# Mutations of a nanobody against a Rhizobium DUF768 protein

The target is a DUF768 domain-containing protein from Rhizobium: MSLNLLNLPELSERHIEMLAKVIADWCGANAIDADGDCAQAAYAAAVDLLSANIDLSACQLRQALDLRMAENKREEPSS

The starting binder is a nanobody (VHH): QVQLVETGGGLVQPGGSLRLSCTASGFIFVLYNMNWVRQAPGKGLEWLSRIHPGGGKTKYADSVKGRFTISRDNAKNTLYLQMNSLQPDDTAVYFCARNSYPVSDDTYESASWGQGTQVTVSS

Folding the sequences together gives this model.
Amino acid sequence: MSLNLLNLPELSERHIEMLAKVIADWCGANAIDADGDCAQAAYAAAVDLLSANIDLSACQLRQALDLRMAENKREEPSS
Amino acid sequence: QVQLVETGGGLVQPGGSLRLSCTASGFIFVLYNMNWVRQAPGKGLEWLSRIHPGGGKTKYADSVKGRFTISRDNAKNTLYLQMNSLQPDDTAVYFCARNSYPVSDDTYESASWGQGTQVTVSS
Repeated sequence: MSLNLLNLPELSERHIEMLAKVIADWCGANAIDADGDCAQAAYAAAVDLLSANIDLSACQLRQALDLRMAENKREEPSS
Repeated sequence: QVQLVETGGGLVQPGGSLRLSCTASGFIFVLYNMNWVRQAPGKGLEWLSRIHPGGGKTKYADSVKGRFTISRDNAKNTLYLQMNSLQPDDTAVYFCARNSYPVSDDTYESASWGQGTQVTVSS
């Protein structure tokens, strides 16, 4: 379950900066529109990952995000 | 769509204080540096301040340093500008502005803005 993690008591200013940077870099590297639905999904995933392990480094969070988003890729879009 | 709505302007006497608010919607607020800019009557836009996603890194134009304080509440998608020691030359329309791209460096680029809020400093 994804949480709206800006409400979590453990997120510091540094963790918010790290989250923002990781998502911004992920969007840039994948040519993803930061205002689109894919970026929303990546943000939710990154928030979940950081909440599960608040001690992740930026590099570890990015690696986990890359894996999570690759695993979430579904088969051919069809109905 | 990106929406920025400024409130809190008004008429104030010299030396007075005002607090401006900007409510953001339609984008992931925490991904962006946020800015305040103003436009005095008959003049161009003047950049005033910028704040990073975490709220701890800020920058100010010399004209307002020490008098204005930028802050943000990411849980409320809201940007603030506390303005103290206001002078008549602070009279302007004040705009909340989002950088065009998510945070990647410390520069101000093109931006989306709201409609602005009028601040008038007059005795």

Residues are numbered sequentially along each chain, not by an antibody scheme. Every structure and binding effect here is computed rather than measured, and may be mistaken.

The site is mostly helical, with target A34 and D35 in a loop. In the binder's CDR1, I28 rests against target A39, Q40 and Y43, V30 against target Y43, and L31 against target A20 and I23. In CDR2, P53 lies on target E17 and A20, and the G54 backbone hydrogen-bonds to that glutamate. In CDR3, P102 covers target A24 and A34, and V103 meets target A20. Target D35 takes a hydrogen bond from binder Y32 and a salt bridge from binder R98.

Each step mutates the current lead, the best design so far, and is compared with it.

1. I28K, in CDR1, is a large predicted loss. Isoleucine fits against target A39, Q40 and Y43, whereas the lysine variant yields no reliable pose. Its contacts cannot be interpreted, but a charge plausibly suits this largely nonpolar patch badly.

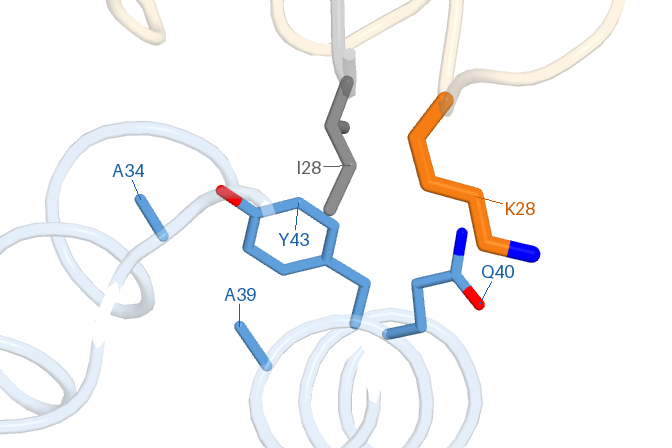
I28K beside target A39, Q40 and Y43, with the old side chain gray, the new one orange and target residues blue. In every panel, a dashed line is a polar contact in that particular model; the text follows the consensus of the predictions, so the two can differ.

2. H52R, in CDR2, is predicted to strengthen binding. Histidine only grazes target E17, while arginine lies against it and forms a salt bridge, probably helped by its length and positive charge. Binder G56 also gains a backbone hydrogen bond to target E13. This variant becomes the current lead.

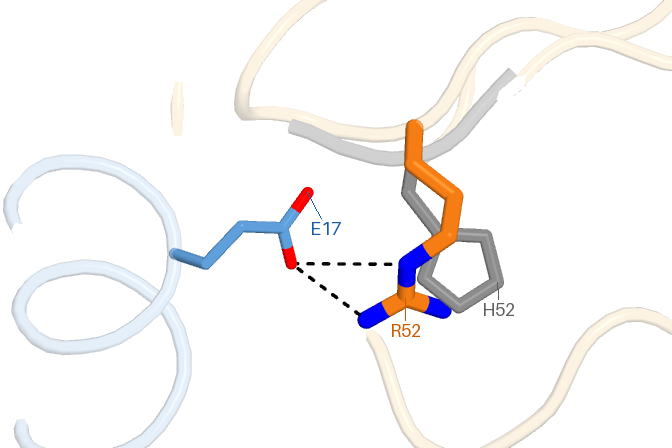
H52R shown with target E17.

3. P53T, in CDR2, is computed to be strongly unfavorable. Threonine keeps proline's packing with target A20 but not with E17, which also loses its packing with binder R52 and its hydrogen bond to binder G54. The rigid proline ring may hold the loop in a shape that serves its neighbors.

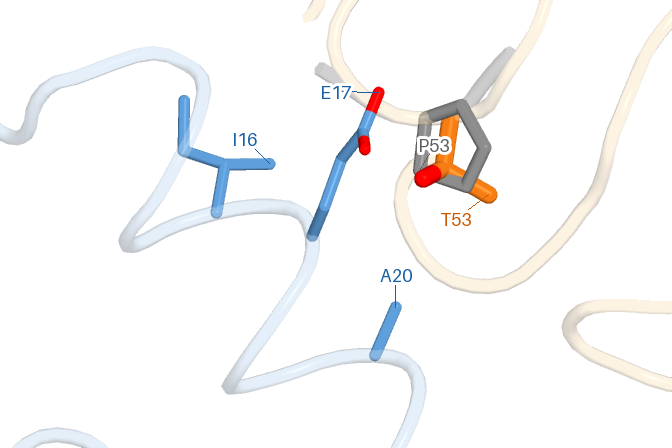
P53T beside target I16, E17 and A20.

4. P102R, in CDR3, gives a much poorer predicted binder. Proline sits on target A24 and A34, while arginine just brushes A24. Binder Y101 now meets target A24, C27 and A34, suggesting a rearrangement that fails to replace the compact proline's fit.

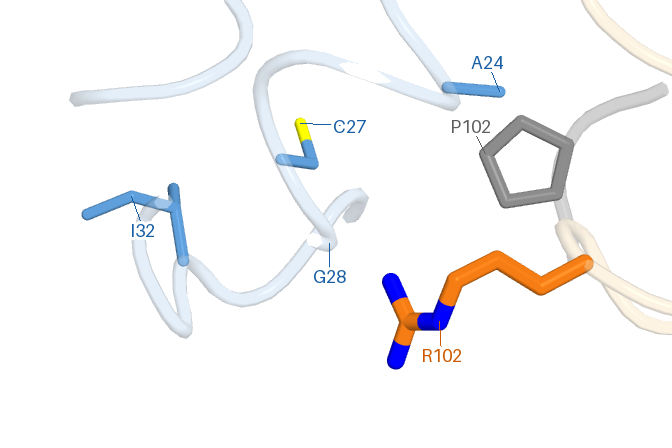
P102R near target A24, C27, G28 and I32, with the old binder laid onto the new pose.

5. R98K, in CDR3, is predicted to weaken binding. Both side chains form a salt bridge with target D35, so the contacts do not explain the difference. Arginine's broad guanidinium group may engage the carboxylate better than lysine's single amine.

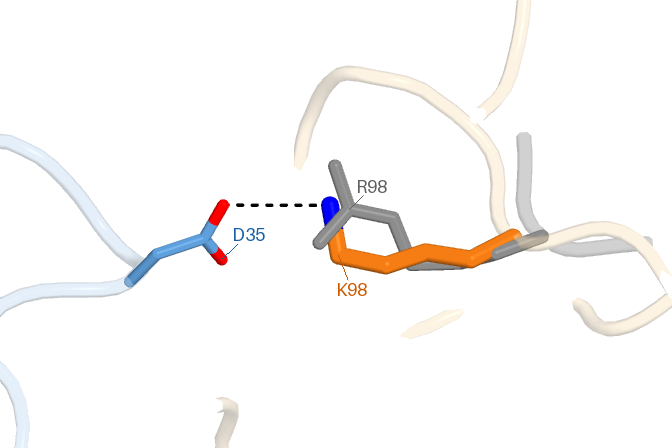
R98K shown with target D35.

6. S110F, in CDR3, is a predicted gain. Neither residue makes a lasting contact with the target, so any explanation is speculative; phenylalanine might support the loop by packing within the nanobody. The current lead now carries H52R+S110F.

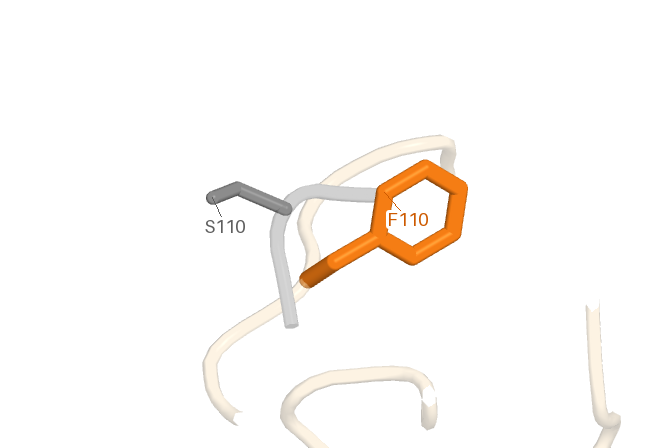
S110F, with no target residue close enough to be drawn.

7. I28H, in CDR1, is predicted to weaken binding greatly. Histidine gives up isoleucine's packing with target A39 and Y43, lies against D35 and Q40, and hydrogen-bonds to target Q40 and the G36 backbone. Binder L31 gains target Y43, while binder R52 loses its packing with target E17. New polar bonds apparently cannot repay the lost nonpolar fit.

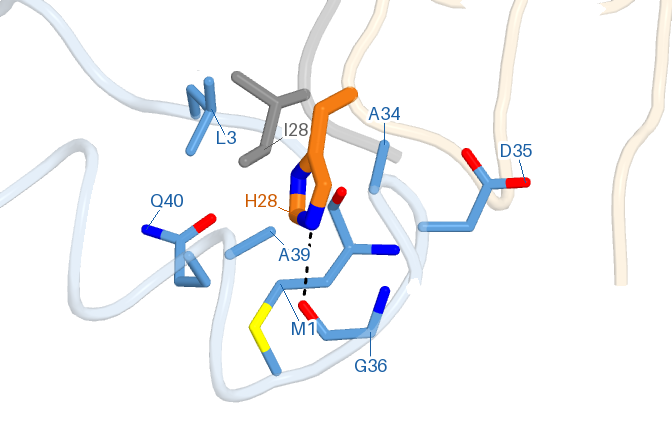
I28H among target residues including D35, G36, A39 and Q40.

8. R52K, in CDR2, is computed to be unfavorable. Arginine's packing and salt bridge with target E17 dwindle to a glancing touch, much as with the original histidine. Positive charge alone seems insufficient without arginine's reach and shape.

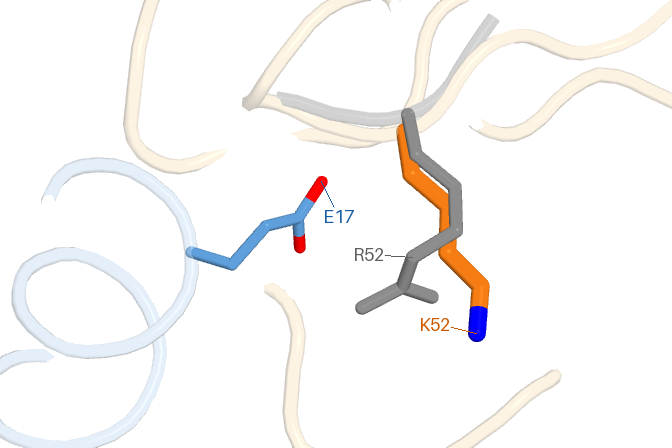
R52K shown with target E17.

9. V30W, in CDR1, brings a large predicted loss. Valine rests on target Y43, but with tryptophan the binder cannot be placed with confidence. The bulky indole may simply exceed the available room.

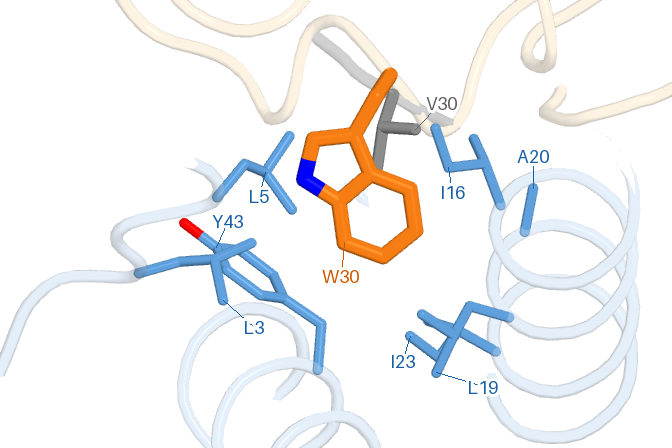
V30W among target residues including I16, L19, I23 and Y43.

10. V103S, in CDR3, makes a poorer predicted binder. Valine presses against target A20, whereas serine only skims A20 and K21. Although binder L31 picks up target Y43, the small polar serine probably leaves the alanine's methyl group poorly covered.

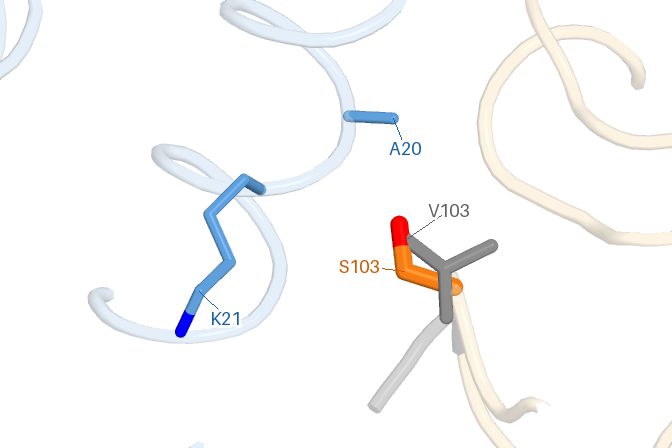
V103S beside target A20 and K21.

11. G56E, in CDR2, is a predicted loss. In the current lead, glycine makes only faint contact with target E13. Glutamate packs against that residue but brings two negative charges together, and their repulsion likely outweighs the added contact.

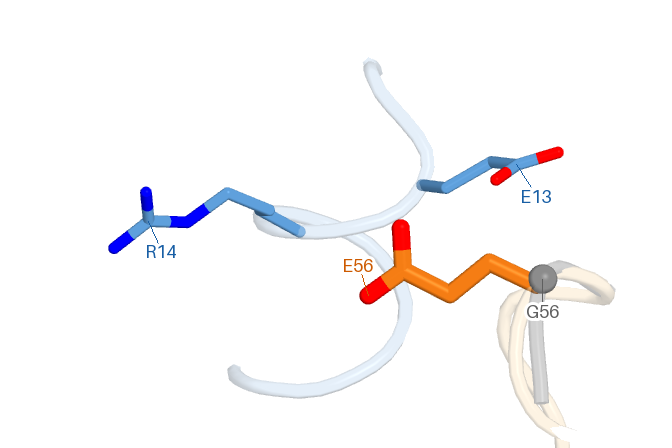
G56E beside target E13 and R14.

12. F27N, in CDR1, is computed to be highly unfavorable. Both residues hardly reach target D35 and Q40, so direct contacts explain little. Elsewhere, binder framework residue A75 loses the packing it has with target P9 in the current lead. Phenylalanine may brace CDR1 from within and so influence how the whole binder sits.

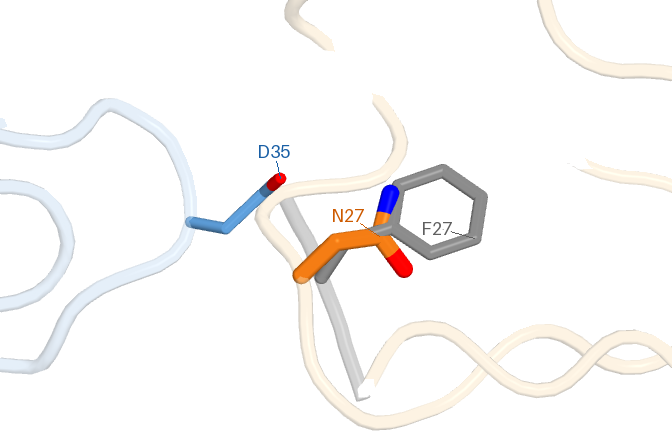
F27N shown with target D35.

13. I28L, in CDR1, is predicted to weaken binding. Leucine retains the contacts with target A39, Q40 and Y43, though binder A75 again leaves target P9. The penalty is smaller than with lysine or histidine, suggesting that nonpolar character matters most and isoleucine's branching refines the fit.

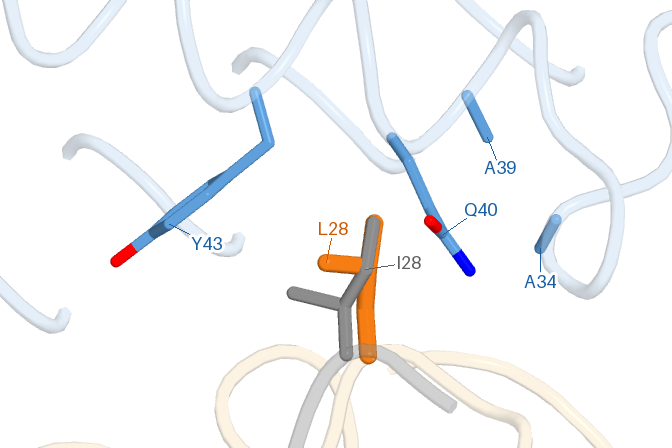
I28L beside target A39, Q40 and Y43.

14. Y32R, in CDR1, yields a poorer predicted binder. The hydrogen bond to target D35 becomes a salt bridge, and binder L31 gains target L19 and Y43, so the contacts alone do not account for the loss. Binder R98 already pairs with that aspartate, and a second arginine may compete with it.

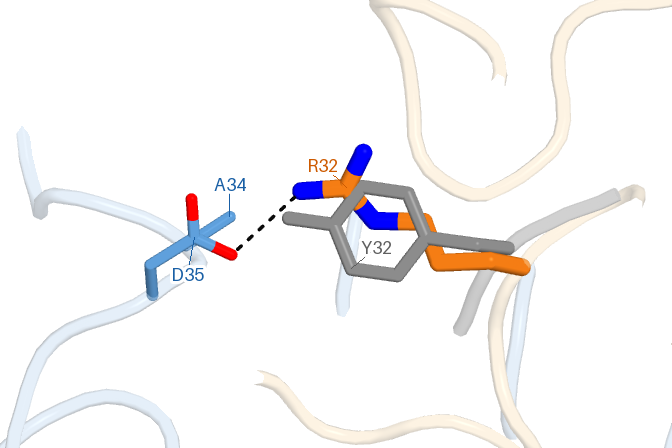
Y32R beside target A34 and D35.

15. P53T, now on the lead that includes S110F, is a predicted loss. Proline's packing with target E17 and A20 gives way to marginal contact with I16, E17 and A20. Target E17 loses its packing and salt bridge with binder R52 and its hydrogen bond to binder G54. The penalty is less severe than in step 3, but again points to loop shape.

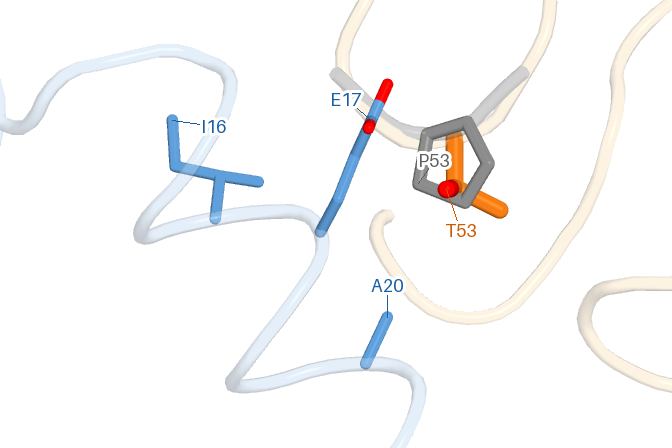
P53T shown with target I16, E17 and A20.

16. P53F, in CDR2, is computed to be very unfavorable. Phenylalanine keeps target E17 and A20 and adds K21, while binder V103 gains target K21 and A24. Yet binder R52's packing and G54's hydrogen bond with target E17 disappear, as they do with threonine. Proline's backbone geometry seems worth more than extra contact area.

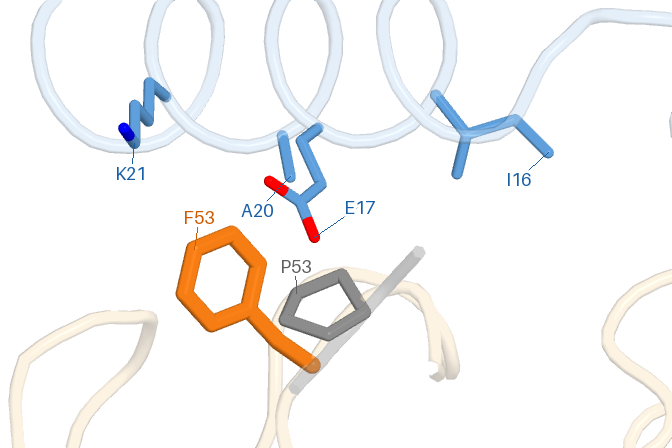
P53F beside target I16, E17, A20 and K21.

17. V30I, in CDR1, is computed to be favorable. Isoleucine keeps valine's contact with target Y43 and also reaches target I16. One added carbon plausibly fills a nonpolar space too small for tryptophan. The mutation joins the current lead.

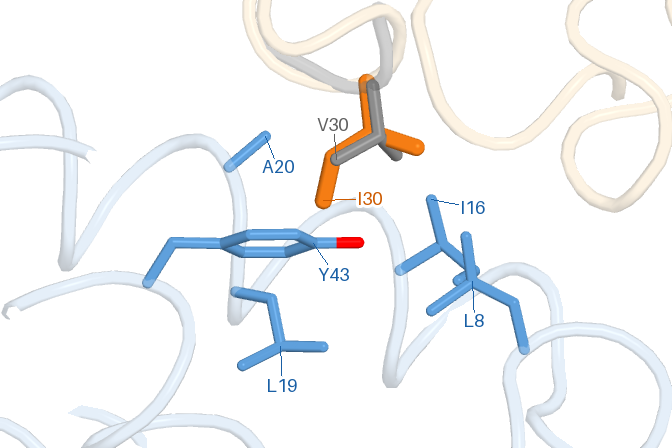
V30I among target residues including I16, L19 and Y43.

The best design overall carries V30I+H52R+S110F. It is a far better predicted binder than the start, with moderate confidence in its modelled interface.

Its sequence is: QVQLVETGGGLVQPGGSLRLSCTASGFIFILYNMNWVRQAPGKGLEWLSRIRPGGGKTKYADSVKGRFTISRDNAKNTLYLQMNSLQPDDTAVYFCARNSYPVSDDTYEFASWGQGTQVTVSS

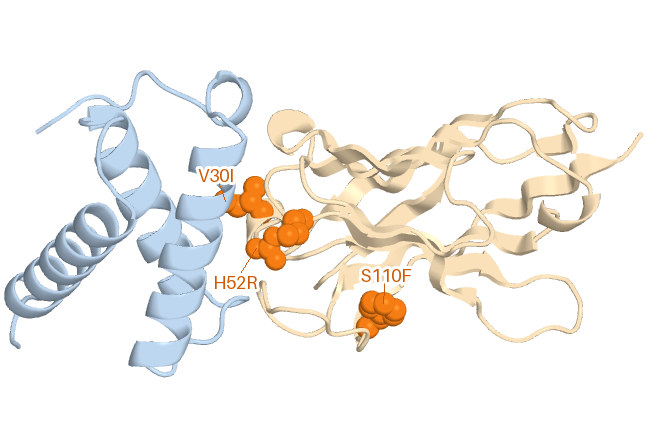
The whole final complex, with the target pale blue, the binder pale orange and the side chains of V30I+H52R+S110F as orange spheres.

Against this target, the predictions favor closely fitted nonpolar side chains along the helices. These are binder I28 on target A39, Q40 and Y43, binder I30 on target I16 and Y43, binder P102 on target A24, and binder V103 on target A20. Binder L31 adds packing with target A20 and I23, though no step varies it.

At the acidic residues, they favor binder R52 for target E17, supported by binder P53 and the G54 backbone, and binder R98 with Y32 for target D35. They also prefer phenylalanine at binder positions 27 and 110, despite little or no target contact.

In the binder, the predictions argue against polar or charged residues at 28 and 103, bulky ones at 30 and 102, and replacing P53. They also disfavor lysine in place of either interface arginine, another arginine at 32, and a negative charge facing target E13.